# A nanobody against an actinomycete monooxygenase

The surface this nanobody covers is mostly helical, with a stretch of strand alongside, and it mixes small hydrophobic side chains with positive charges. It belongs to antibiotic biosynthesis monooxygenase from Actinomycetes, and the sequence shown may be one domain of that protein.

Target: MTAVTLMMLARIPEDGLPAFDTYENTVLPLLARYRGTLERRLRGTDDRTEIHLITFASEADYQAYRKDPERLAAAPGLQASRAEVEVFTVRDLG

Starting nanobody: QVQLVESGGGSVQPGGSLRLSCVVSGYSIGFFWMGWFRQVPGKGLEWVSGIDADDGNTYYADSVKGRFTISQDNAKNTVYLQMNSLKPEDTAMYYCAAIDLSDYNPGLILYWGKGTQVTVSS

The predicted pose of the binder on its target:
């Protein structure tokens, strides 16, 4: 079982921030169900970007998080925010 | 283009049953998480049920567990919601939605139907 580290970058329209925050408050607590940890959460000073550094104990844990029914039930809120989100795997270079 | 068309709504007395259908065209449902959502006028959108069309696992909101059953027919590219023991609080516009799980982009692509009305009243 190999730990996986992910970086998320969100670009959030000005009027989408409340919906984005509601979504994040719903789904970030779910990480713990799947041995996931939010290592860093950073927001751009203009409130238009957000960055997460997230670890999971395994790739399978991450895939289970993606399919969590409460996370998927919250998807309409993310869509309403119109945030553009990218996720990619990273490794720590020290 | 992906289209979702709901049908099967209507009026029923408390304790009655209805079966909703969501026919998907333009893409195979096996690549989607398929869900039912509902909305009462003046209230927010409420999740009802979901099915991972790839592995067949089903999920339900607590308010409908034991009364509603989601299922799929991949040959017809269709998702169903069997609603039994209906209550007045189940009255709502019901929407079918598809979330693309074919990549791990957390931006989640949602497709929506136009909705079908369910009314439960004496």
């Amino acid at each position: 079982m190999t730990a996986v580290t992910l970086m998320m970058l969100a670009r959030i329209p000005e009027d989408g921030l409340p919906a984005f925050d509601t979504y994040e408050n719903t789904v970030l607590p779910l990480l713990a169900r799947y041995r996931g940890t939010l290592e860093r959460r950073l927001r751009g000073t203009d409130d238009r970007t957000e960055i997460h550094l997230i670890t999971f104990a395994s790739e399978a844990d991450y895939q289970a998080y993606r399919k969590d029914p409460e996370r998927l039930a919250a998807a309409p809120g993310l869509q309403a925010s119109r945030a553009e989100v990218e996720v990619f795997t990273v490794r720590d270079l020290g | 283009q992906v289209q979702l068309v709901e049908s099967g709504g209507g009026s029923v007395q408390p304790g009655g049953s209805l079966r909703l259908s969501c026919v998907v065209s333009g893409y195979s449902i096996g690549f989607f998480w398929m869900g039912w959502f509902r909305q009462v006028p003046g209230k927010g959108l409420e999740w009802v049920s979901g099915i991972d069309a790839d592995d067949g696992n089903t999920y339900y909101a607590d308010s409908v567990k034991g009364r509603f059953t989601i299922s799929q027919d991949n040959a017809k590219n269709t998702v169903y919601l069997q609603m039994n023991s209906l209550k007045p609080e189940d009255t709502a516009m019901y929407y079918c939605a598809a979330i693309d799980l074919s990549d791990y982009n957390p931006g989640l692509i949602l497709y929506w139907g136009k909705g079908t009305q369910v009314t439960v009243s004496s």

Every structure and binding effect here is a computed prediction, and none has been measured. Numbering runs sequentially along each chain rather than following an antibody scheme.

At the start, the binder's framework residues F37, L45, W47 and W112 cover the target's A73 and P76. Its W33 and I99 meet the target's L72, its CDR2 reaches P69 and K67, and its CDR3 spans from Y62 to the strand. Each design makes substitutions in the incumbent, the best binder so far, and is compared with it.

## The loops on the helical face

Would the D103→T/Y104→H design outcompete the starting nanobody for the target? Probably not; they are predicted to be evenly matched, so the incumbent stays. These CDR3 residues give up backbone hydrogen bonds with the target's R66 and Y62, along with packing on Y62. The binder's L101 picks up a backbone hydrogen bond to R66, which may compensate.

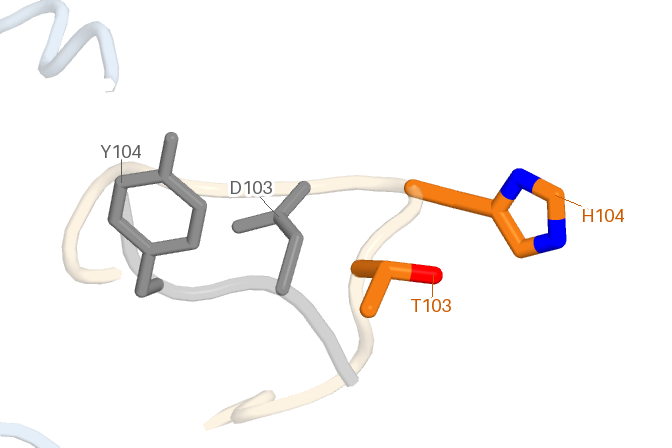
D103→T and Y104→H, with the old binder laid onto the new pose, old side chains gray and new ones orange; target residues, blue in these close-ups, are too distant to be drawn. The close-ups each come from a single predicted structure, whose polar contacts are dashed; the text follows the consensus of the predictions, so the two can differ.

What is the predicted effect of D55→E/Y59→D on binding? Negative. In CDR2, the longer E55 reaches the target's K67 and forms a salt bridge, but D59 only grazes P69, where tyrosine lay against it. Aromatic rings stack well on proline, and the new charge pair apparently does not repay that loss.

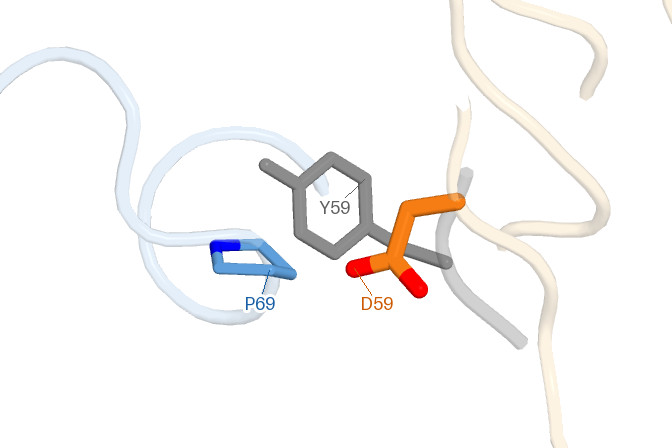
Y59→D beside the target's P69.

Is the computed effect of P106→D/L110→I on affinity positive, negative, or null? Positive, and this design becomes the incumbent. The contacts offer little explanation. In CDR3, D106 loses proline's packing on the target's V85 and V87, while I110 keeps leucine's contacts with A75, P76 and Q79. The backbone hydrogen bond to R66 passes from the binder's D103 to L101. Neither substitution can be credited alone.

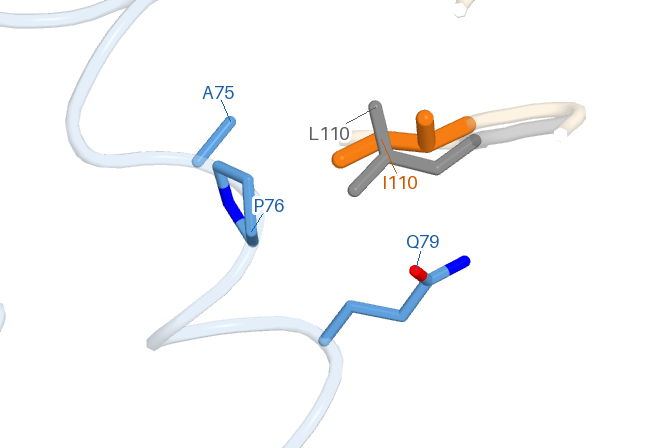
L110→I among the target's A75, P76 and Q79.

Is the W33→Y/Y104→G design predicted to be a poorer binder than the incumbent? Yes, a poorer one. In CDR1, tryptophan spans the target's P69 and L72, whereas the smaller tyrosine holds only L72. Framework contacts rearrange, and the binder's Y59 also leaves P69. Position 104 has no lasting contact before or after, though glycine could loosen CDR3.

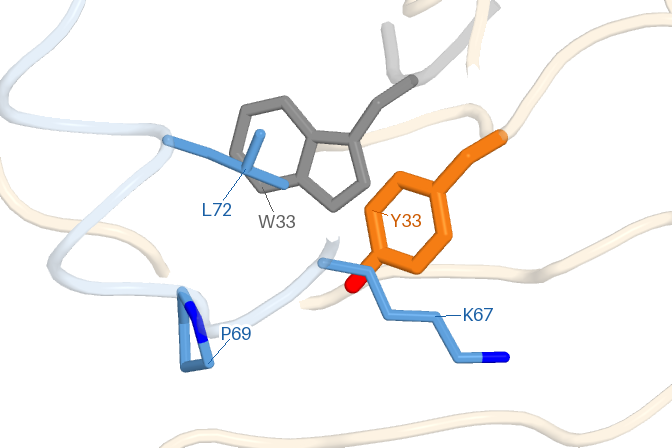
W33→Y with the target's K67, P69 and L72.

## CDR3 from R66 to Q79

Would N105→D/I110→L outcompete the incumbent? No, it is expected to lose. Position 105 only skims the target's strand either way, but aspartate brings a negative charge near the target's E86, which may repel it. Leucine at 110 makes the same contacts as isoleucine, so any difference there must be subtler.

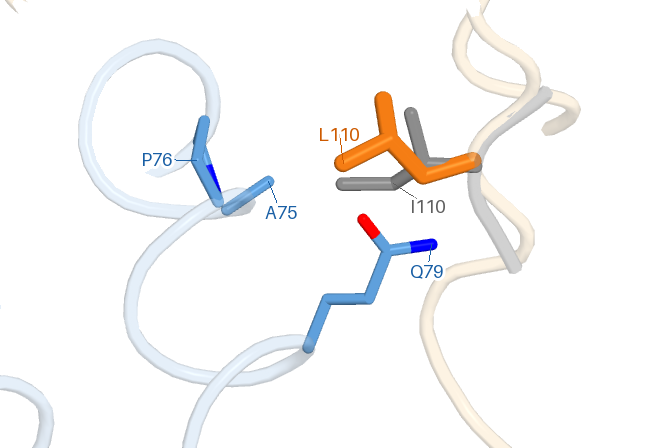
I110→L against the target's A75, P76 and Q79.

What does Y104→W/I110→L do to predicted binding? It weakens it. The large W104 merely brushes the target's V87, and L110 again preserves the contacts with A75, P76 and Q79. Both designs that restore leucine fall behind, hinting that the β-branched isoleucine fits better, although each carries another substitution.

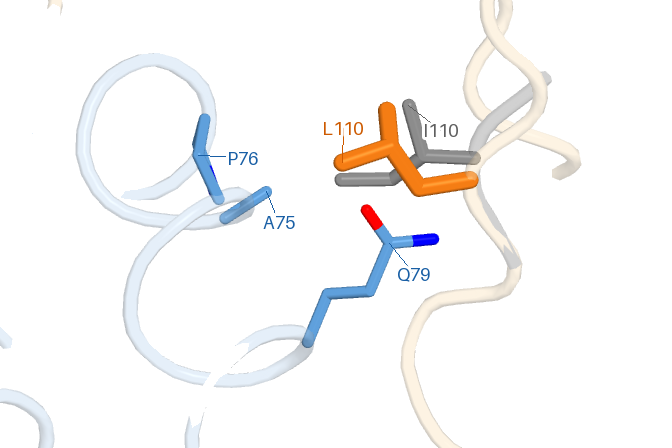
I110→L beside the target's A75, P76 and Q79.

Is the modelled effect of Y104→E/I110→P positive, negative, or null? Negative. E104 gains a hydrogen bond to the target's Q63 and packs against R66. P110, however, loses A75, P76 and the backbone hydrogen bond to Q79, keeping only its packing on Q79, where the binder's I109 joins it. Proline has no amide hydrogen and restricts the backbone, which plausibly spoils this fit.

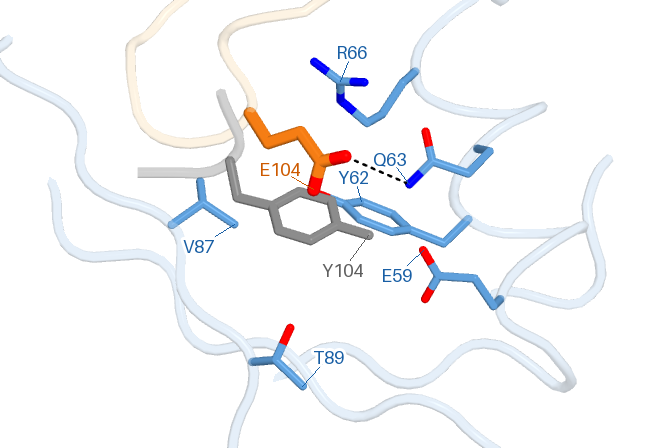
Y104→E near the target's Y62, Q63, R66 and V87.

## The patch around K67 and L72

Is D52→G/I99→G expected to bind more poorly than the incumbent? Yes. Without these side chains, CDR2 loses a salt bridge to the target's K67 and CDR3 loses hydrophobic packing on L72. The whole pose shifts: the binder's F32 settles against R66 and K67 while its L101 lets go of both. The original side chains probably help hold the nanobody in register.

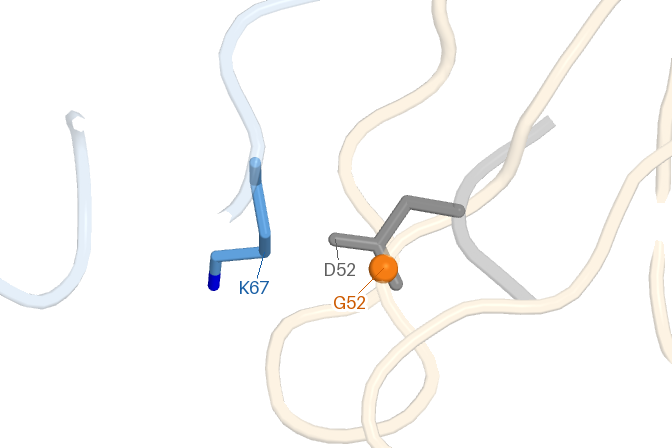
D52→G beside the target's K67.

Would I99→L/G107→N outcompete the incumbent? Probably not; the predictions put them about level, and neither substitution is kept. Leucine covers the target's L72 as isoleucine does, suggesting that either aliphatic shape serves. N107, like glycine, hardly reaches the target's V85. The binder's D103 and Y104 regain backbone hydrogen bonds with R66 and Y62, to no evident benefit.

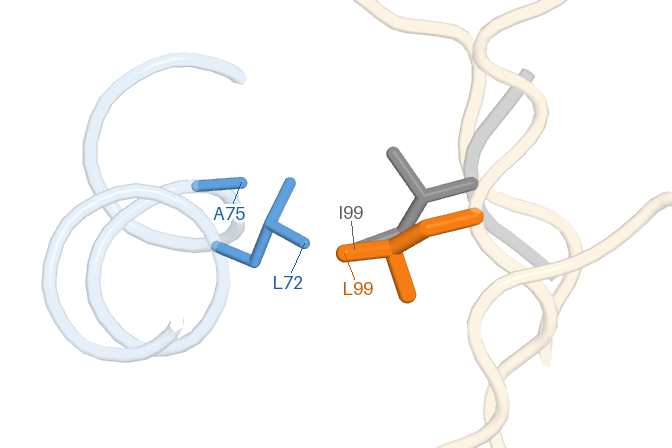
I99→L next to the target's L72 and A75.

## The strand and the neighbouring helices

What is the predicted effect of Y104→P/G107→Q? Positive, and the design takes over as incumbent. Q107 hydrogen-bonds to the backbone of the target's A83 and V85, a reach that glycine lacks and the shorter asparagine did not manage. The binder's N105 now packs on E86 and bonds to the backbone of V87, while its D103 bonds to R66. P104 makes only glancing contact but may stiffen the loop in a useful shape. The credit belongs to the pair.

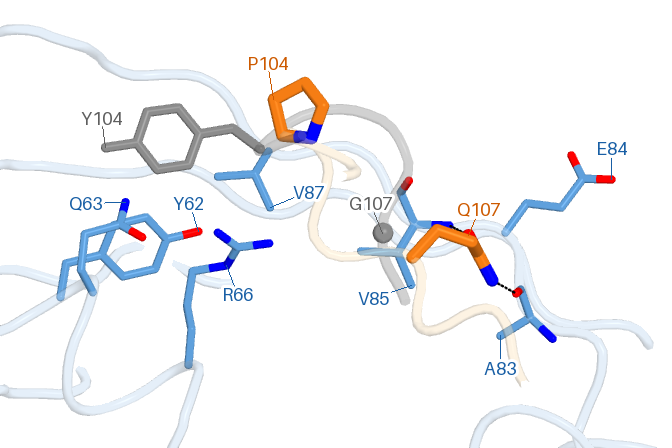
G107→Q and Y104→P, with target residues including Y62, A83, V85 and V87.

Does D52→W/D106→Y have a positive, negative, or null effect on computed affinity? Negative. In this incumbent, the binder's D106 forms salt bridges with the target's R66 and R71, and its D52 pairs with K67. The aromatics find other contacts: W52 packs on K67 and L72 and bonds to the K67 backbone, while Y106 rests on Y62, R66 and V87. Yet the salt bridges from these positions vanish, suggesting that this basic patch values charge over bulk.

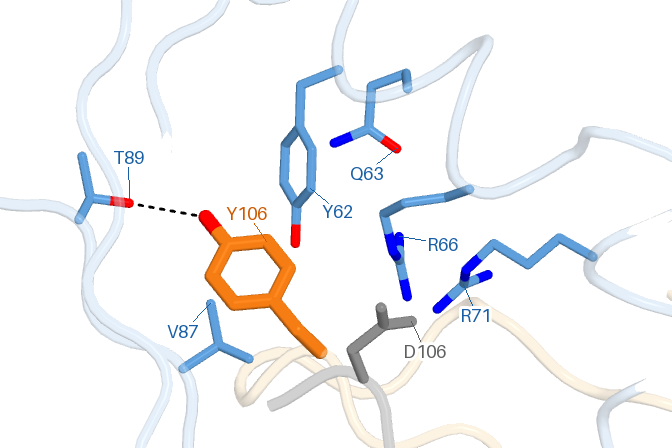
D106→Y among target residues including Y62, R66, R71 and V87.

Is W33→F/N105→V a poorer binder in the predictions? Yes, far poorer. Phenylalanine, like tyrosine before it, keeps the target's L72 but misses P69. Valine still touches the target's E86, but its side chain cannot hydrogen-bond to the V87 backbone. A salt bridge from the binder's D54 to K67 also disappears. Weakening separate parts of the interface together may explain the size of the drop.

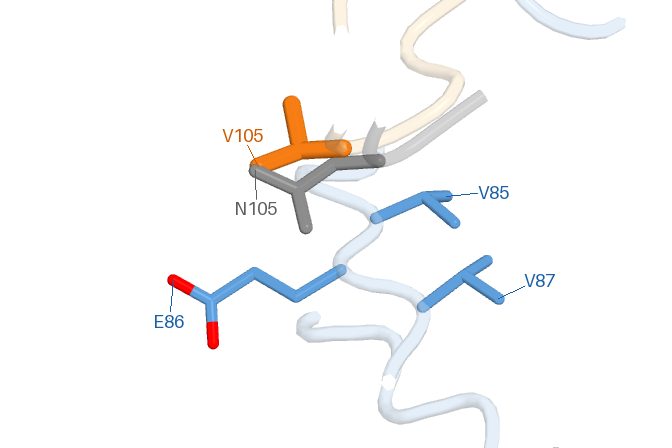
N105→V along the target's V85, E86 and V87.

## CDR3 and the loops beside it

Would L108→S/I110→Y outcompete the incumbent? No, it is predicted to lose by a wide margin. The binder's L108 nestles against the target's R71, A75 and L78, and the small, polar serine abandons them all. Y110 keeps A75 and Q79 but loses P76 and the backbone hydrogen bond. The binder's N105 also comes off the strand, so the disturbance seems to spread along CDR3.

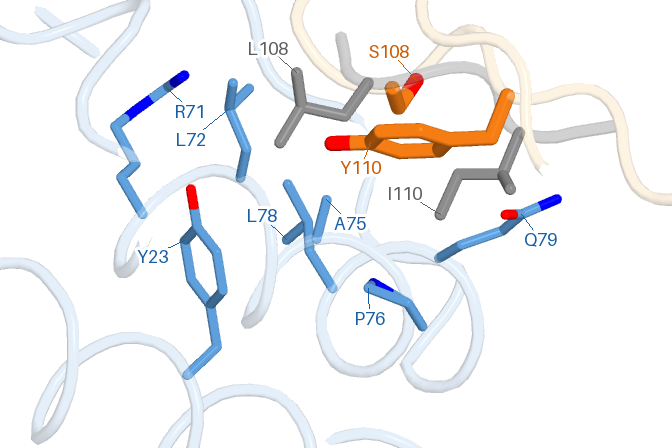
I110→Y and L108→S, with target residues including R71, A75, P76, L78 and Q79.

What is the expected effect of Y59→F/I110→P on binding? Negative. Phenylalanine still lies on the target's P69, so that contact does not need the hydroxyl. Proline again gives up A75, P76 and the backbone hydrogen bond to Q79. This repeated loss makes position 110 the likelier cause, although proline is not tested alone.

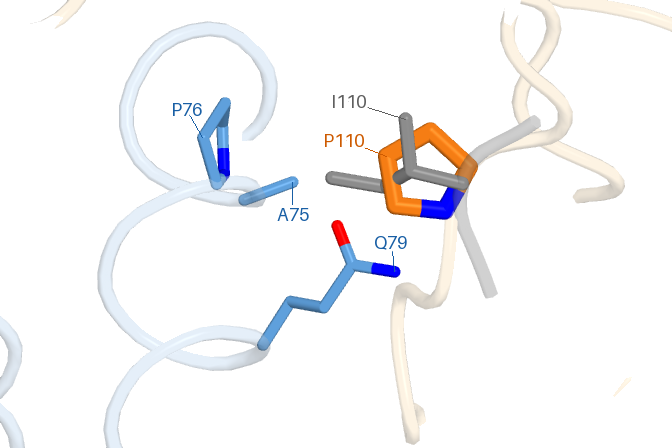
I110→P facing the target's A75, P76 and Q79.

Is the predicted effect of G30→S/D106→T positive, negative, or null? Negative. Position 30 in CDR1 stays clear of the target either way. Neutral threonine loses aspartate's salt bridges to the target's R66 and R71 and only grazes V85. The binder's N105 also leaves E86 and switches to a backbone-to-backbone bond with V87. As with tyrosine at 106, the missing charge is a reasonable explanation.

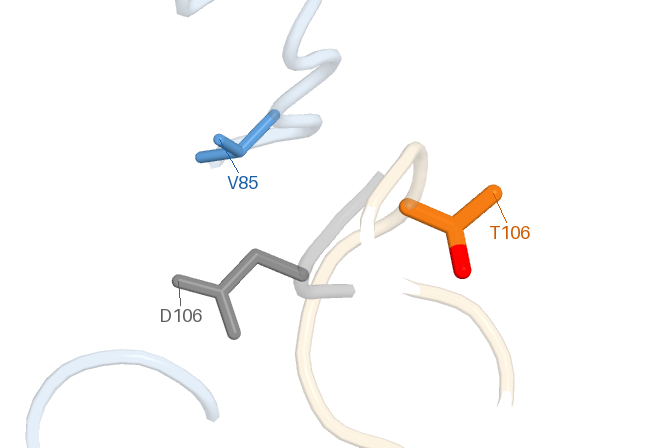
D106→T near the target's V85, with the old binder laid onto the new pose.

Is A53→G/I109→K modelled as a poorer binder than the incumbent? No, it is predicted to bind better, and it becomes the incumbent. Neither position 53 in CDR2 nor 109 in CDR3 holds a lasting contact with the target, before or after. Glycine might ease a turn, and lysine might suit an exposed position, but the contacts do not explain the gain.

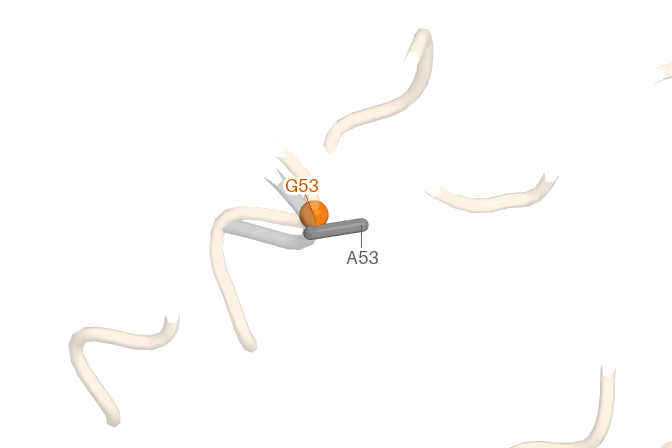
A53→G, with no target residue near enough to be drawn.

## What the target favors

The best design overall carries A53→G/Y104→P/P106→D/G107→Q/I109→K/L110→I. It is predicted to bind far better than the starting nanobody, with a confidently modelled interface.

Its sequence: QVQLVESGGGSVQPGGSLRLSCVVSGYSIGFFWMGWFRQVPGKGLEWVSGIDGDDGNTYYADSVKGRFTISQDNAKNTVYLQMNSLKPEDTAMYYCAAIDLSDPNDQLKIYWGKGTQVTVSS

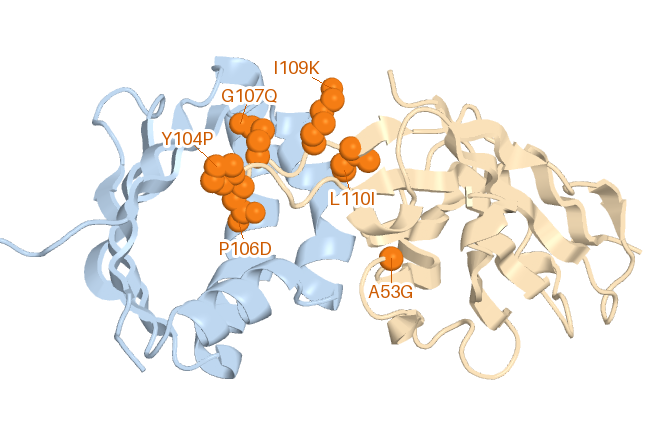
The whole final complex, with the target pale blue, the binder pale orange and the side chains that differ from the start as orange spheres.

So what does this target want from a binder? Because the substitutions come in pairs, preferences at single positions remain inferences. The predictions favor hydrophobic cover for the target's helical face: tryptophan at binder position 33 across P69 and L72, an aromatic ring at 59 on P69, and isoleucine or leucine at 99 on L72. They also favor leucine at 108 against A75 and L78, and isoleucine at 110 against A75, P76 and Q79. The binder's framework residues F37, L45, W47 and W112, never varied here, complete that cover.

Around this core, the predictions favor aspartates at binder positions 52 and 106, facing the target's K67 and its R66 and R71 respectively. For the target's strand, they favor N105 and Q107, whose amides bond to its backbone, with proline at 104. The binder's G53 and K109 are worth keeping together, though their role is unclear.

The predictions disfavor smaller rings at 33, loss of the acids at 52 and 106, aspartate or valine at 105, serine at 108, and proline or tyrosine at 110. In these models, a new contact seldom pays when an established one is given up alongside it.